# Mutating a minibinder against a DUF1440 domain-containing protein

The target is a DUF1440 domain-containing protein.

Target sequence: MSRRTTVPEQPARPFPVGTWVLYGCGAGLLGVAAMTVGEKIEQYFTGRPSSYVPAHTLERLLSFPTRPDNERFGLNMAMHYGQGAVAAVIRAFMSVNGIRGPFADFMFISVRLMIDQTLENWTGVGAPPWTWPVNEQIIDVLHKAVYAFVTGYFTDRWLQ

Starting binder sequence: MSKIEKYIERTKEAIELLKELPSEYQFEFRQESFMLEFDFKEKNKGDEEAIEKALEITEEAIEALKKLPKKEAKEFIKKKIEEYKAFVEEELAQ

In silico complex, binder last:
Amino acid sequence: MSRRTTVPEQPARPFPVGTWVLYGCGAGLLGVAAMTVGEKIEQYFTGRPSSYVPAHTLERLLSFPTRPDNERFGLNMAMHYGQGAVAAVIRAFMSVNGIRGPFADFMFISVRLMIDQTLENWTGVGAPPWTWPVNEQIIDVLHKAVYAFVTGYFTDRWLQ
Amino acid sequence: MSKIEKYIERTKEAIELLKELPSEYQFEFRQESFMLEFDFKEKNKGDEEAIEKALEITEEAIEALKKLPKKEAKEFIKKKIEEYKAFVEEELAQ
């Protein structure tokens, strides 16, 4: 009677890196689209101008020449969507490792805020958030919540 | 007291006066002043002439906040914030 060789139990195969990174970016683009709609609705009622902080941040990260805000729309949209897509890779990583659901989405709000605020402060574009008016802090958190919950909805569904 | 220290003190004064205006003006002014302050202090970029020009714009904003009715001050400050943003962007592009 042959002795059964015990093969070590293999860990569950993860999604291929390219697959969950791509799904993360896609979910992030959808999350940013939802956040952008929410921003436009909020701005319609409040009259707040659009922020060009993303464009400034990208200019400093890549050493691009500084431009007037009226010439930055394309750059601003590229950073706005690109940053959201890249940050969503973190949420995709959470999904593939079993960190899912509304609590994970709530945690992702904090992750997205920390990334944005660190990057903006480190490049010298954005003042520390505790120096902002309270209304601006609340608005920023609400917009990032829309982004985080929409992004997490898709990463959780796509990366089961 | 150095000119950068004078600039920081006047900026704090302006921010306190701006608290009576809608939050978007406070936010834009804080962000633009932080950009200039950061580059002057951290990157040793800019000069005393640039800081003096920034102070001049800030002083005009402070005067408008003190003299004009709230509604008229809003439009004047909106203009000054755009002027300040343009100045900061031009100065930092060098």

All structures and outcomes here are computed predictions, untested by experiment.

## Edges of the interface

Logged E24S. Predicted affinity for the target: maintained. On binder helix 2, the glutamate only grazes target E136, and the serine is similarly peripheral, brushing target R48 and E136. Binder D39 loses its salt bridge to target R60, with no evident net cost. The starting design remains the baseline.

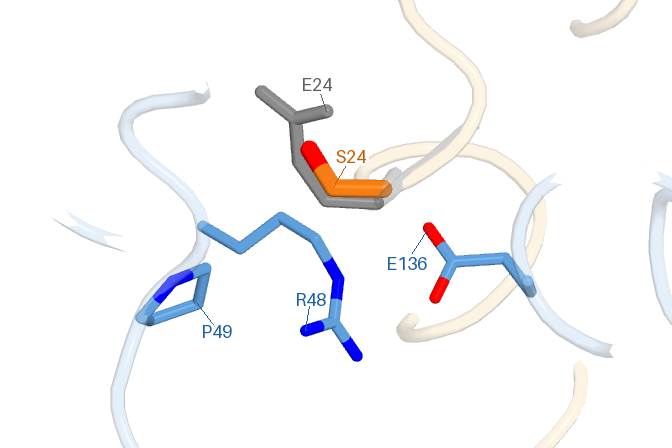
E24S with target R48, P49 and E136, showing the old side chain in gray, the new one in orange and target residues in blue. The close-ups each come from a single predicted structure, whose polar contacts are dashed; the text counts only contacts that most of the models share.

E89N in the binder is expected to leave affinity about the same. On helix 4, the glutamate rests against target P68, close to the like charge of target D69. Asparagine gives up both and hydrogen-bonds to target R72, so gains and losses may cancel. The mutation is not kept.

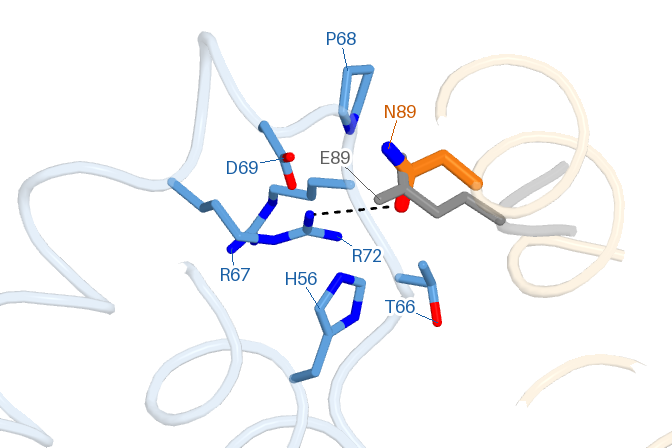
E89N with target H56, T66, R67, P68, D69 and R72.

Summary for K12E, E24S, F27Y and E90A together: predicted binding moves sharply upward. Binder S24 now makes a backbone hydrogen bond with target E136. The ring at position 27 stays against target W132 and E136 but leaves P133, and binder R30 settles onto target T131. Binder positions 12 and 90 have no lasting contact before or after. E24S alone is neutral, so the gain presumably needs at least one of the other mutations. This mutant becomes the baseline.

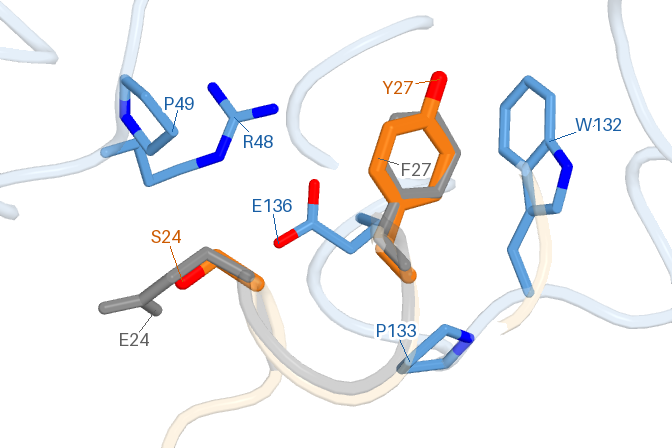
F27Y and E24S with target R48, P49, W132, P133 and E136.

Under Y27F, K43Y, K85H and A93G, modelled binding is severely impaired. Binder F27 regains target P133, and H85 hydrogen-bonds to target D69, which the lysine only skims. Binder positions 43 and 93 stay at the fringes of target R60 and T66, respectively. These contacts do not explain the drop, and no single mutation can be blamed. The baseline stands.

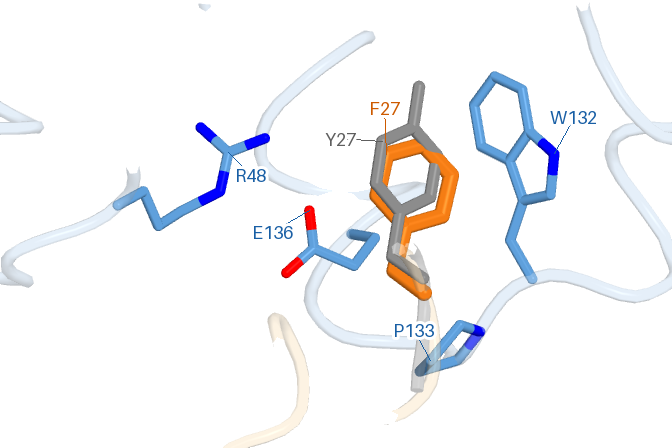
Y27F with target R48, W132, P133 and E136.

## The middle of helix 2

In this binder, E32Y boosts predicted binding. The glutamate has no stable partner on the target, whereas the tyrosine makes light contact with target H56 and D69. An aromatic ring may cover this patch better, and removing a negative charge near that aspartate may also help. Y32 joins the baseline.

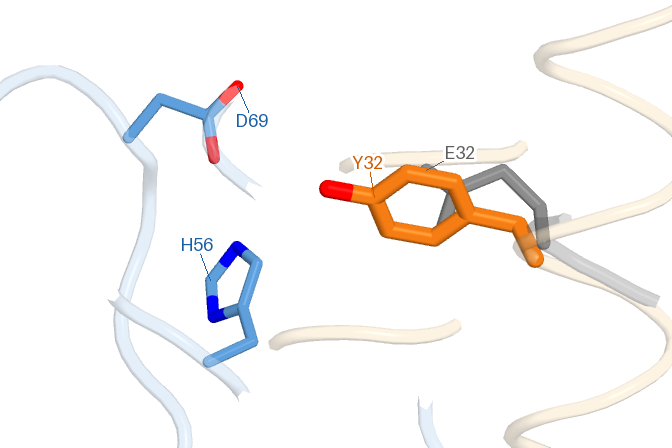
E32Y with target H56 and D69.

E28Q, when placed in the baseline, leaves computed binding about where it was. Both side chains just reach target P49, suggesting that the charge matters little here. Binder E89 picks up contact with target T66 to no clear benefit, and E28 stays.

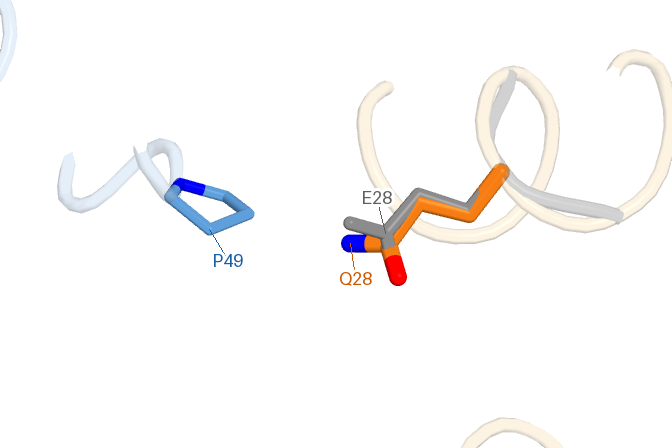
E28Q with target P49.

Logged Q31Y. Predicted affinity: much worse. The glutamine lies against target G126 and hydrogen-bonds to the backbone of A127, in a target loop. Tyrosine instead leans on target V53 and V125, and binder F34 loses target P128. The bulky ring apparently cannot replace an amide that pairs with the loop's backbone. Q31 is retained.

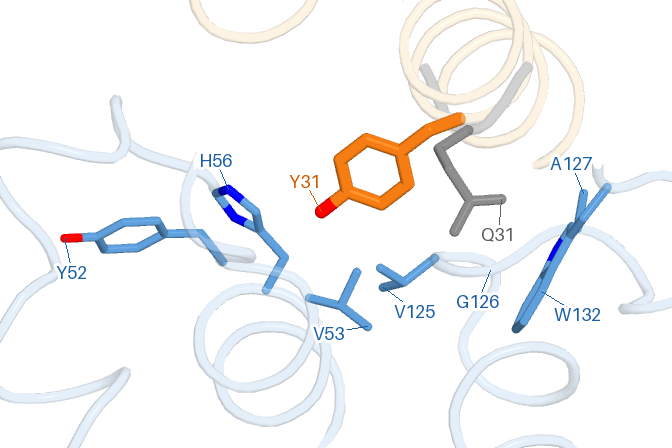
Q31Y with target Y52, V53, H56, V125, G126, A127 and W132.

Together, E12K, Y27F, Y32E and F34H are expected to lower affinity greatly. Binder F34 spans the target loop from G124 to P128, while histidine covers only G126 and A127, with a hydrogen bond to the G126 backbone. Binder position 32 loses its light contacts, and Q31 slips off target G126. Contacts at positions 12 and 27 are unchanged.

On helix 4, binder E89 gains a salt bridge to target R72 and L92 a backbone hydrogen bond with target T66, but these do not compensate. Reduced loop coverage is a plausible cause, although the mutant also reverses mutations from earlier gains. It is set aside.

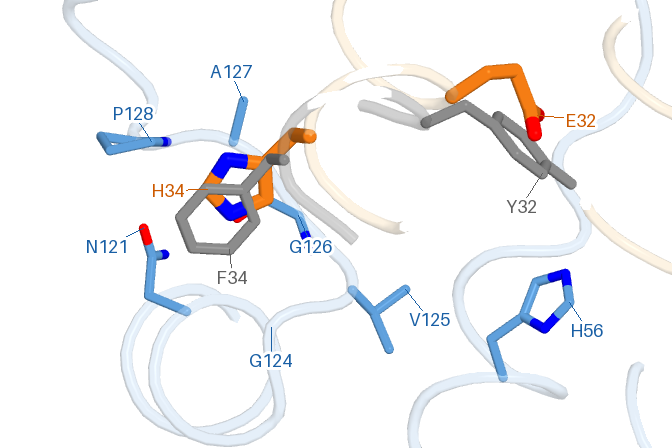
F34H and Y32E with target H56, N121, G124, V125, G126, A127 and P128.

## Helix 1, behind the interface

Summary for L18F: predicted binding moves upward. Neither side chain makes sustained contact with the target. Elsewhere, binder S24 comes to rest on target P49, and binder E28 approaches the like charge of target D69. The contacts offer no clear explanation, though the larger residue might adjust how the binder's helices pack and present helix 2. F18 is carried forward in the baseline.

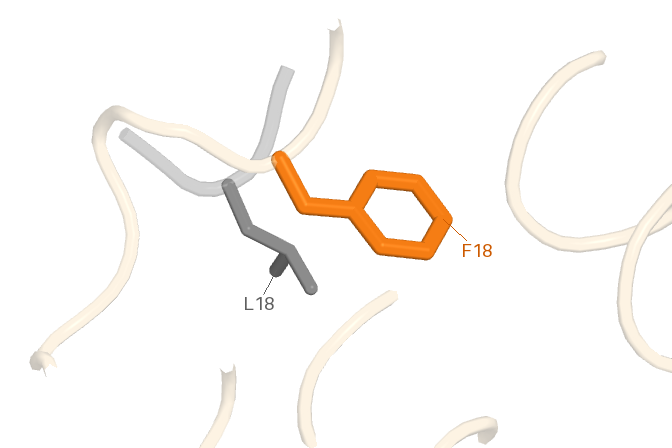
L18F, with no target residue close enough to be drawn.

## Toward the ends of helix 2

Predicted binding under D39Y is impaired. The aspartate forms a salt bridge with target R60, while the tyrosine finds no steady partner. Binder K43 also ceases to sit near that arginine's like charge, but any relief seems too small to repay the lost pairing. The baseline keeps D39.

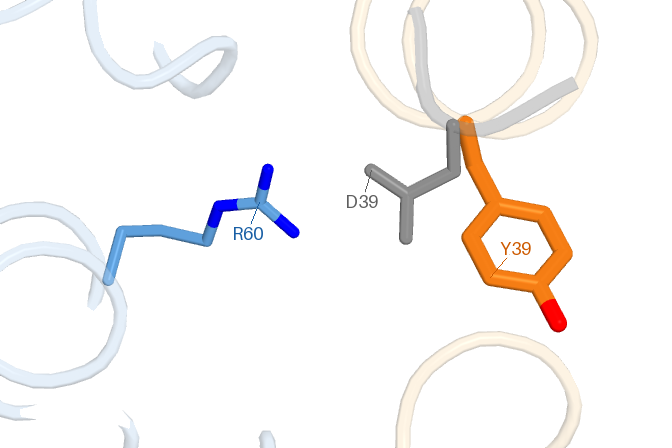
D39Y with target R60.

In this binder, S23K strongly reduces modelled binding. The serine fits against target P133 and E136 and hydrogen-bonds to N135 and E136. Lysine makes only glancing contact with target R48, P49 and N135. The disturbance spreads: binder Q26, Y27 and R30 lose target P133, W132 and A127, respectively. A new salt bridge from binder R30 to target E136 and contact between binder M35 and target H56 do not make up for it. The site probably needs a small polar residue, and S23 stays.

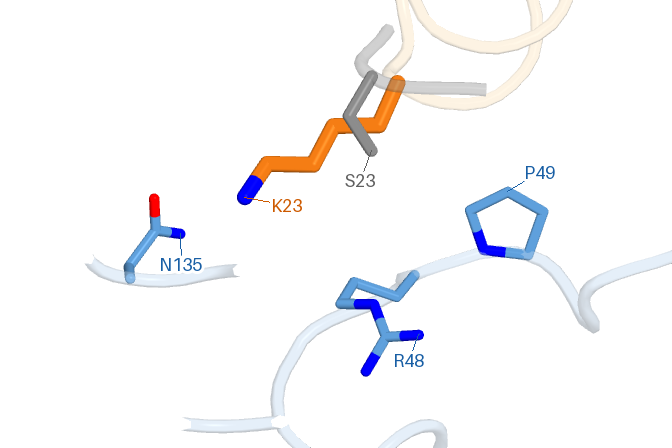
S23K with target R48, P49 and N135, the old binder laid onto the new pose.

F38I, when placed in the baseline, shifts predicted binding unfavorably. Phenylalanine covers target T123 and G124, but the shorter, branched isoleucine reaches only G124. Target R60 also trades its salt bridge from binder D39 to binder E42 and is no longer near binder K43. Hydrophobicity alone seems insufficient without the ring's reach, and the mutation is dropped.

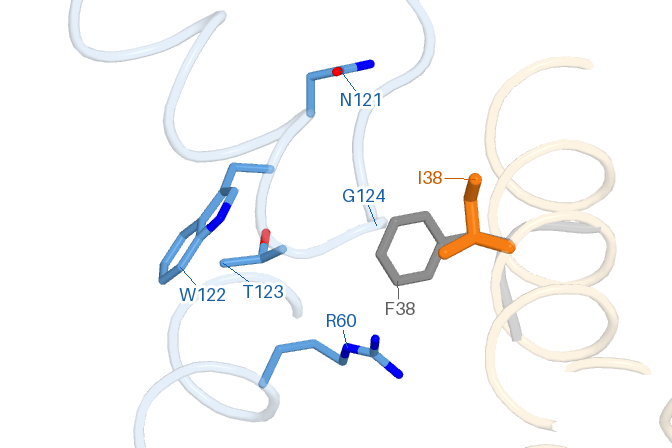
F38I with target R60, N121, W122, T123 and G124.

## Along the target loop

Logged R30M. Predicted affinity: much worse. The arginine lies along target A127 and T131 and hydrogen-bonds to the T131 backbone. The mutant cannot be placed reliably on the target, so its contacts are unknown. Methionine is also long, but its side chain cannot donate that bond, which may account for the loss. R30 is retained.

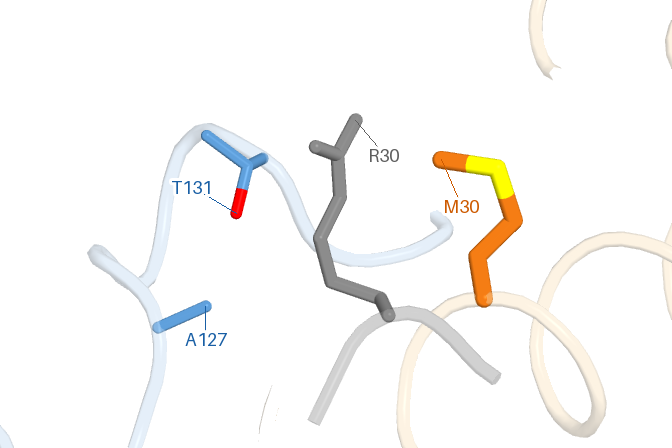
R30M with target A127 and T131, the mutant laid onto the earlier design's pose.

Q31K in the binder is expected to lower affinity. Lysine touches target V125, giving up the glutamine's contact with target G126 and its hydrogen bond to the A127 backbone. Binder K43 also moves away from target R60. Tyrosine and lysine differ greatly, yet both forfeit the same bond, which suggests that it is central to this position. The baseline is unchanged.

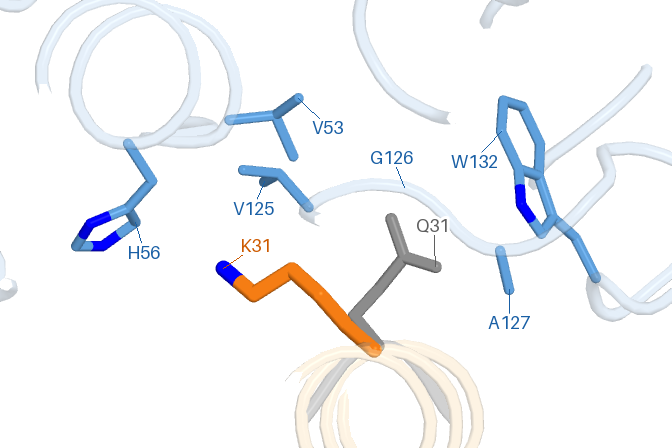
Q31K with target V53, H56, V125, G126, A127 and W132.

Summary for F34Y: predicted binding moves downward. Tyrosine keeps the ring's contacts with target G124 through A127 and also meets target N121, hydrogen-bonding to its backbone and side chain. The contacts alone do not explain the decline. Burying the hydroxyl may cost more in lost hydration than the new bonds return. F34 stays.

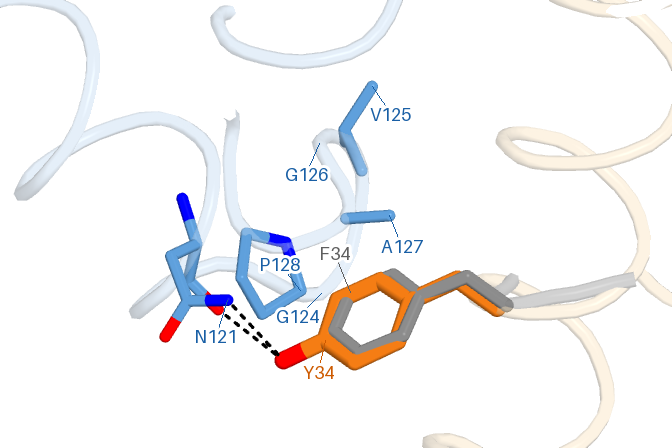
F34Y with target N121, G124, V125, G126, A127 and P128.

Under Y27N, F34L, F38N and L92Y, computed binding is severely impaired. In the baseline, binder Y27 meets target W132 and E136, F34 and F38 together cover target T123 through A127, and L92 rests on target T66. No trustworthy bound arrangement emerges for the mutant. Stripping these rings from helix 2 likely removes much of its packing surface, but the individual effects cannot be separated. None of the mutations is kept.

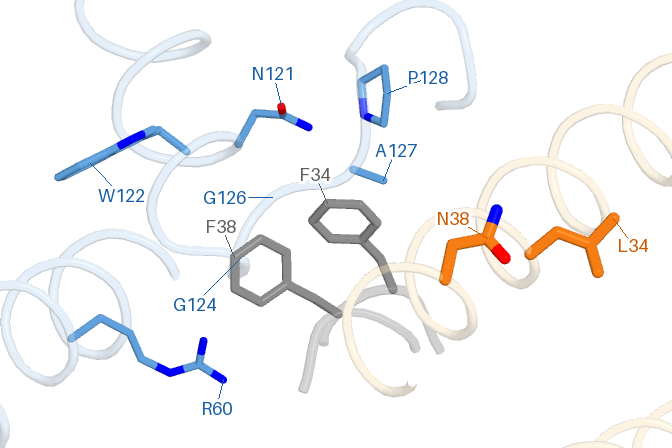
F34L and F38N with target R60, N121, W122, G124, G126, A127 and P128, the mutant laid onto the earlier design's pose.

## The whole interface

The best design is the baseline established by L18F. It carries K12E, L18F, E24S, F27Y, E32Y and E90A, and is predicted to bind far better than the start, with a confidently modelled interface.

Final binder sequence: MSKIEKYIERTEEAIELFKELPSSYQYEFRQYSFMLEFDFKEKNKGDEEAIEKALEITEEAIEALKKLPKKEAKEFIKKKIEEYKAFVEAELAQ

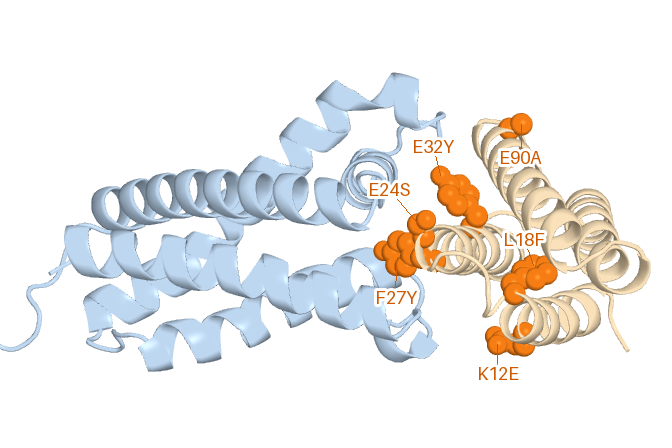
The final complex, with the target in pale blue, the binder in pale orange and side chains that differ from the start as orange spheres.

The predictions favor a binder that lays helix 2 along target T123 to E136. Phenylalanines at binder positions 34 and 38 cover the glycine-rich stretch, with M35 beside them on target V125. Binder Q31 and R30 supply hydrogen bonds to the target backbone at A127 and T131, respectively. A small polar S23 suits target N135 and E136, and an aromatic residue at binder position 27, here tyrosine, sits against target W132.

Around this core, the predictions favor an acidic binder D39 opposite target R60, and binder Y32, which hydrogen-bonds to target H56 in the final model. They also favor F18, away from the target. Helix 4 adds edge contacts, including binder K85 with target D69 and L92 with target T66, while binder positions 28 and 89 tolerate the neutral amides tried.

The changes to avoid, on these predictions, are a long charged residue at binder position 23, loss of the bonds to the target backbone from 30 or 31, a more polar ring at 34, a smaller side chain at 38, and an aromatic in place of the acid at 39. Extra hydrogen bonds do not by themselves ensure better predicted binding.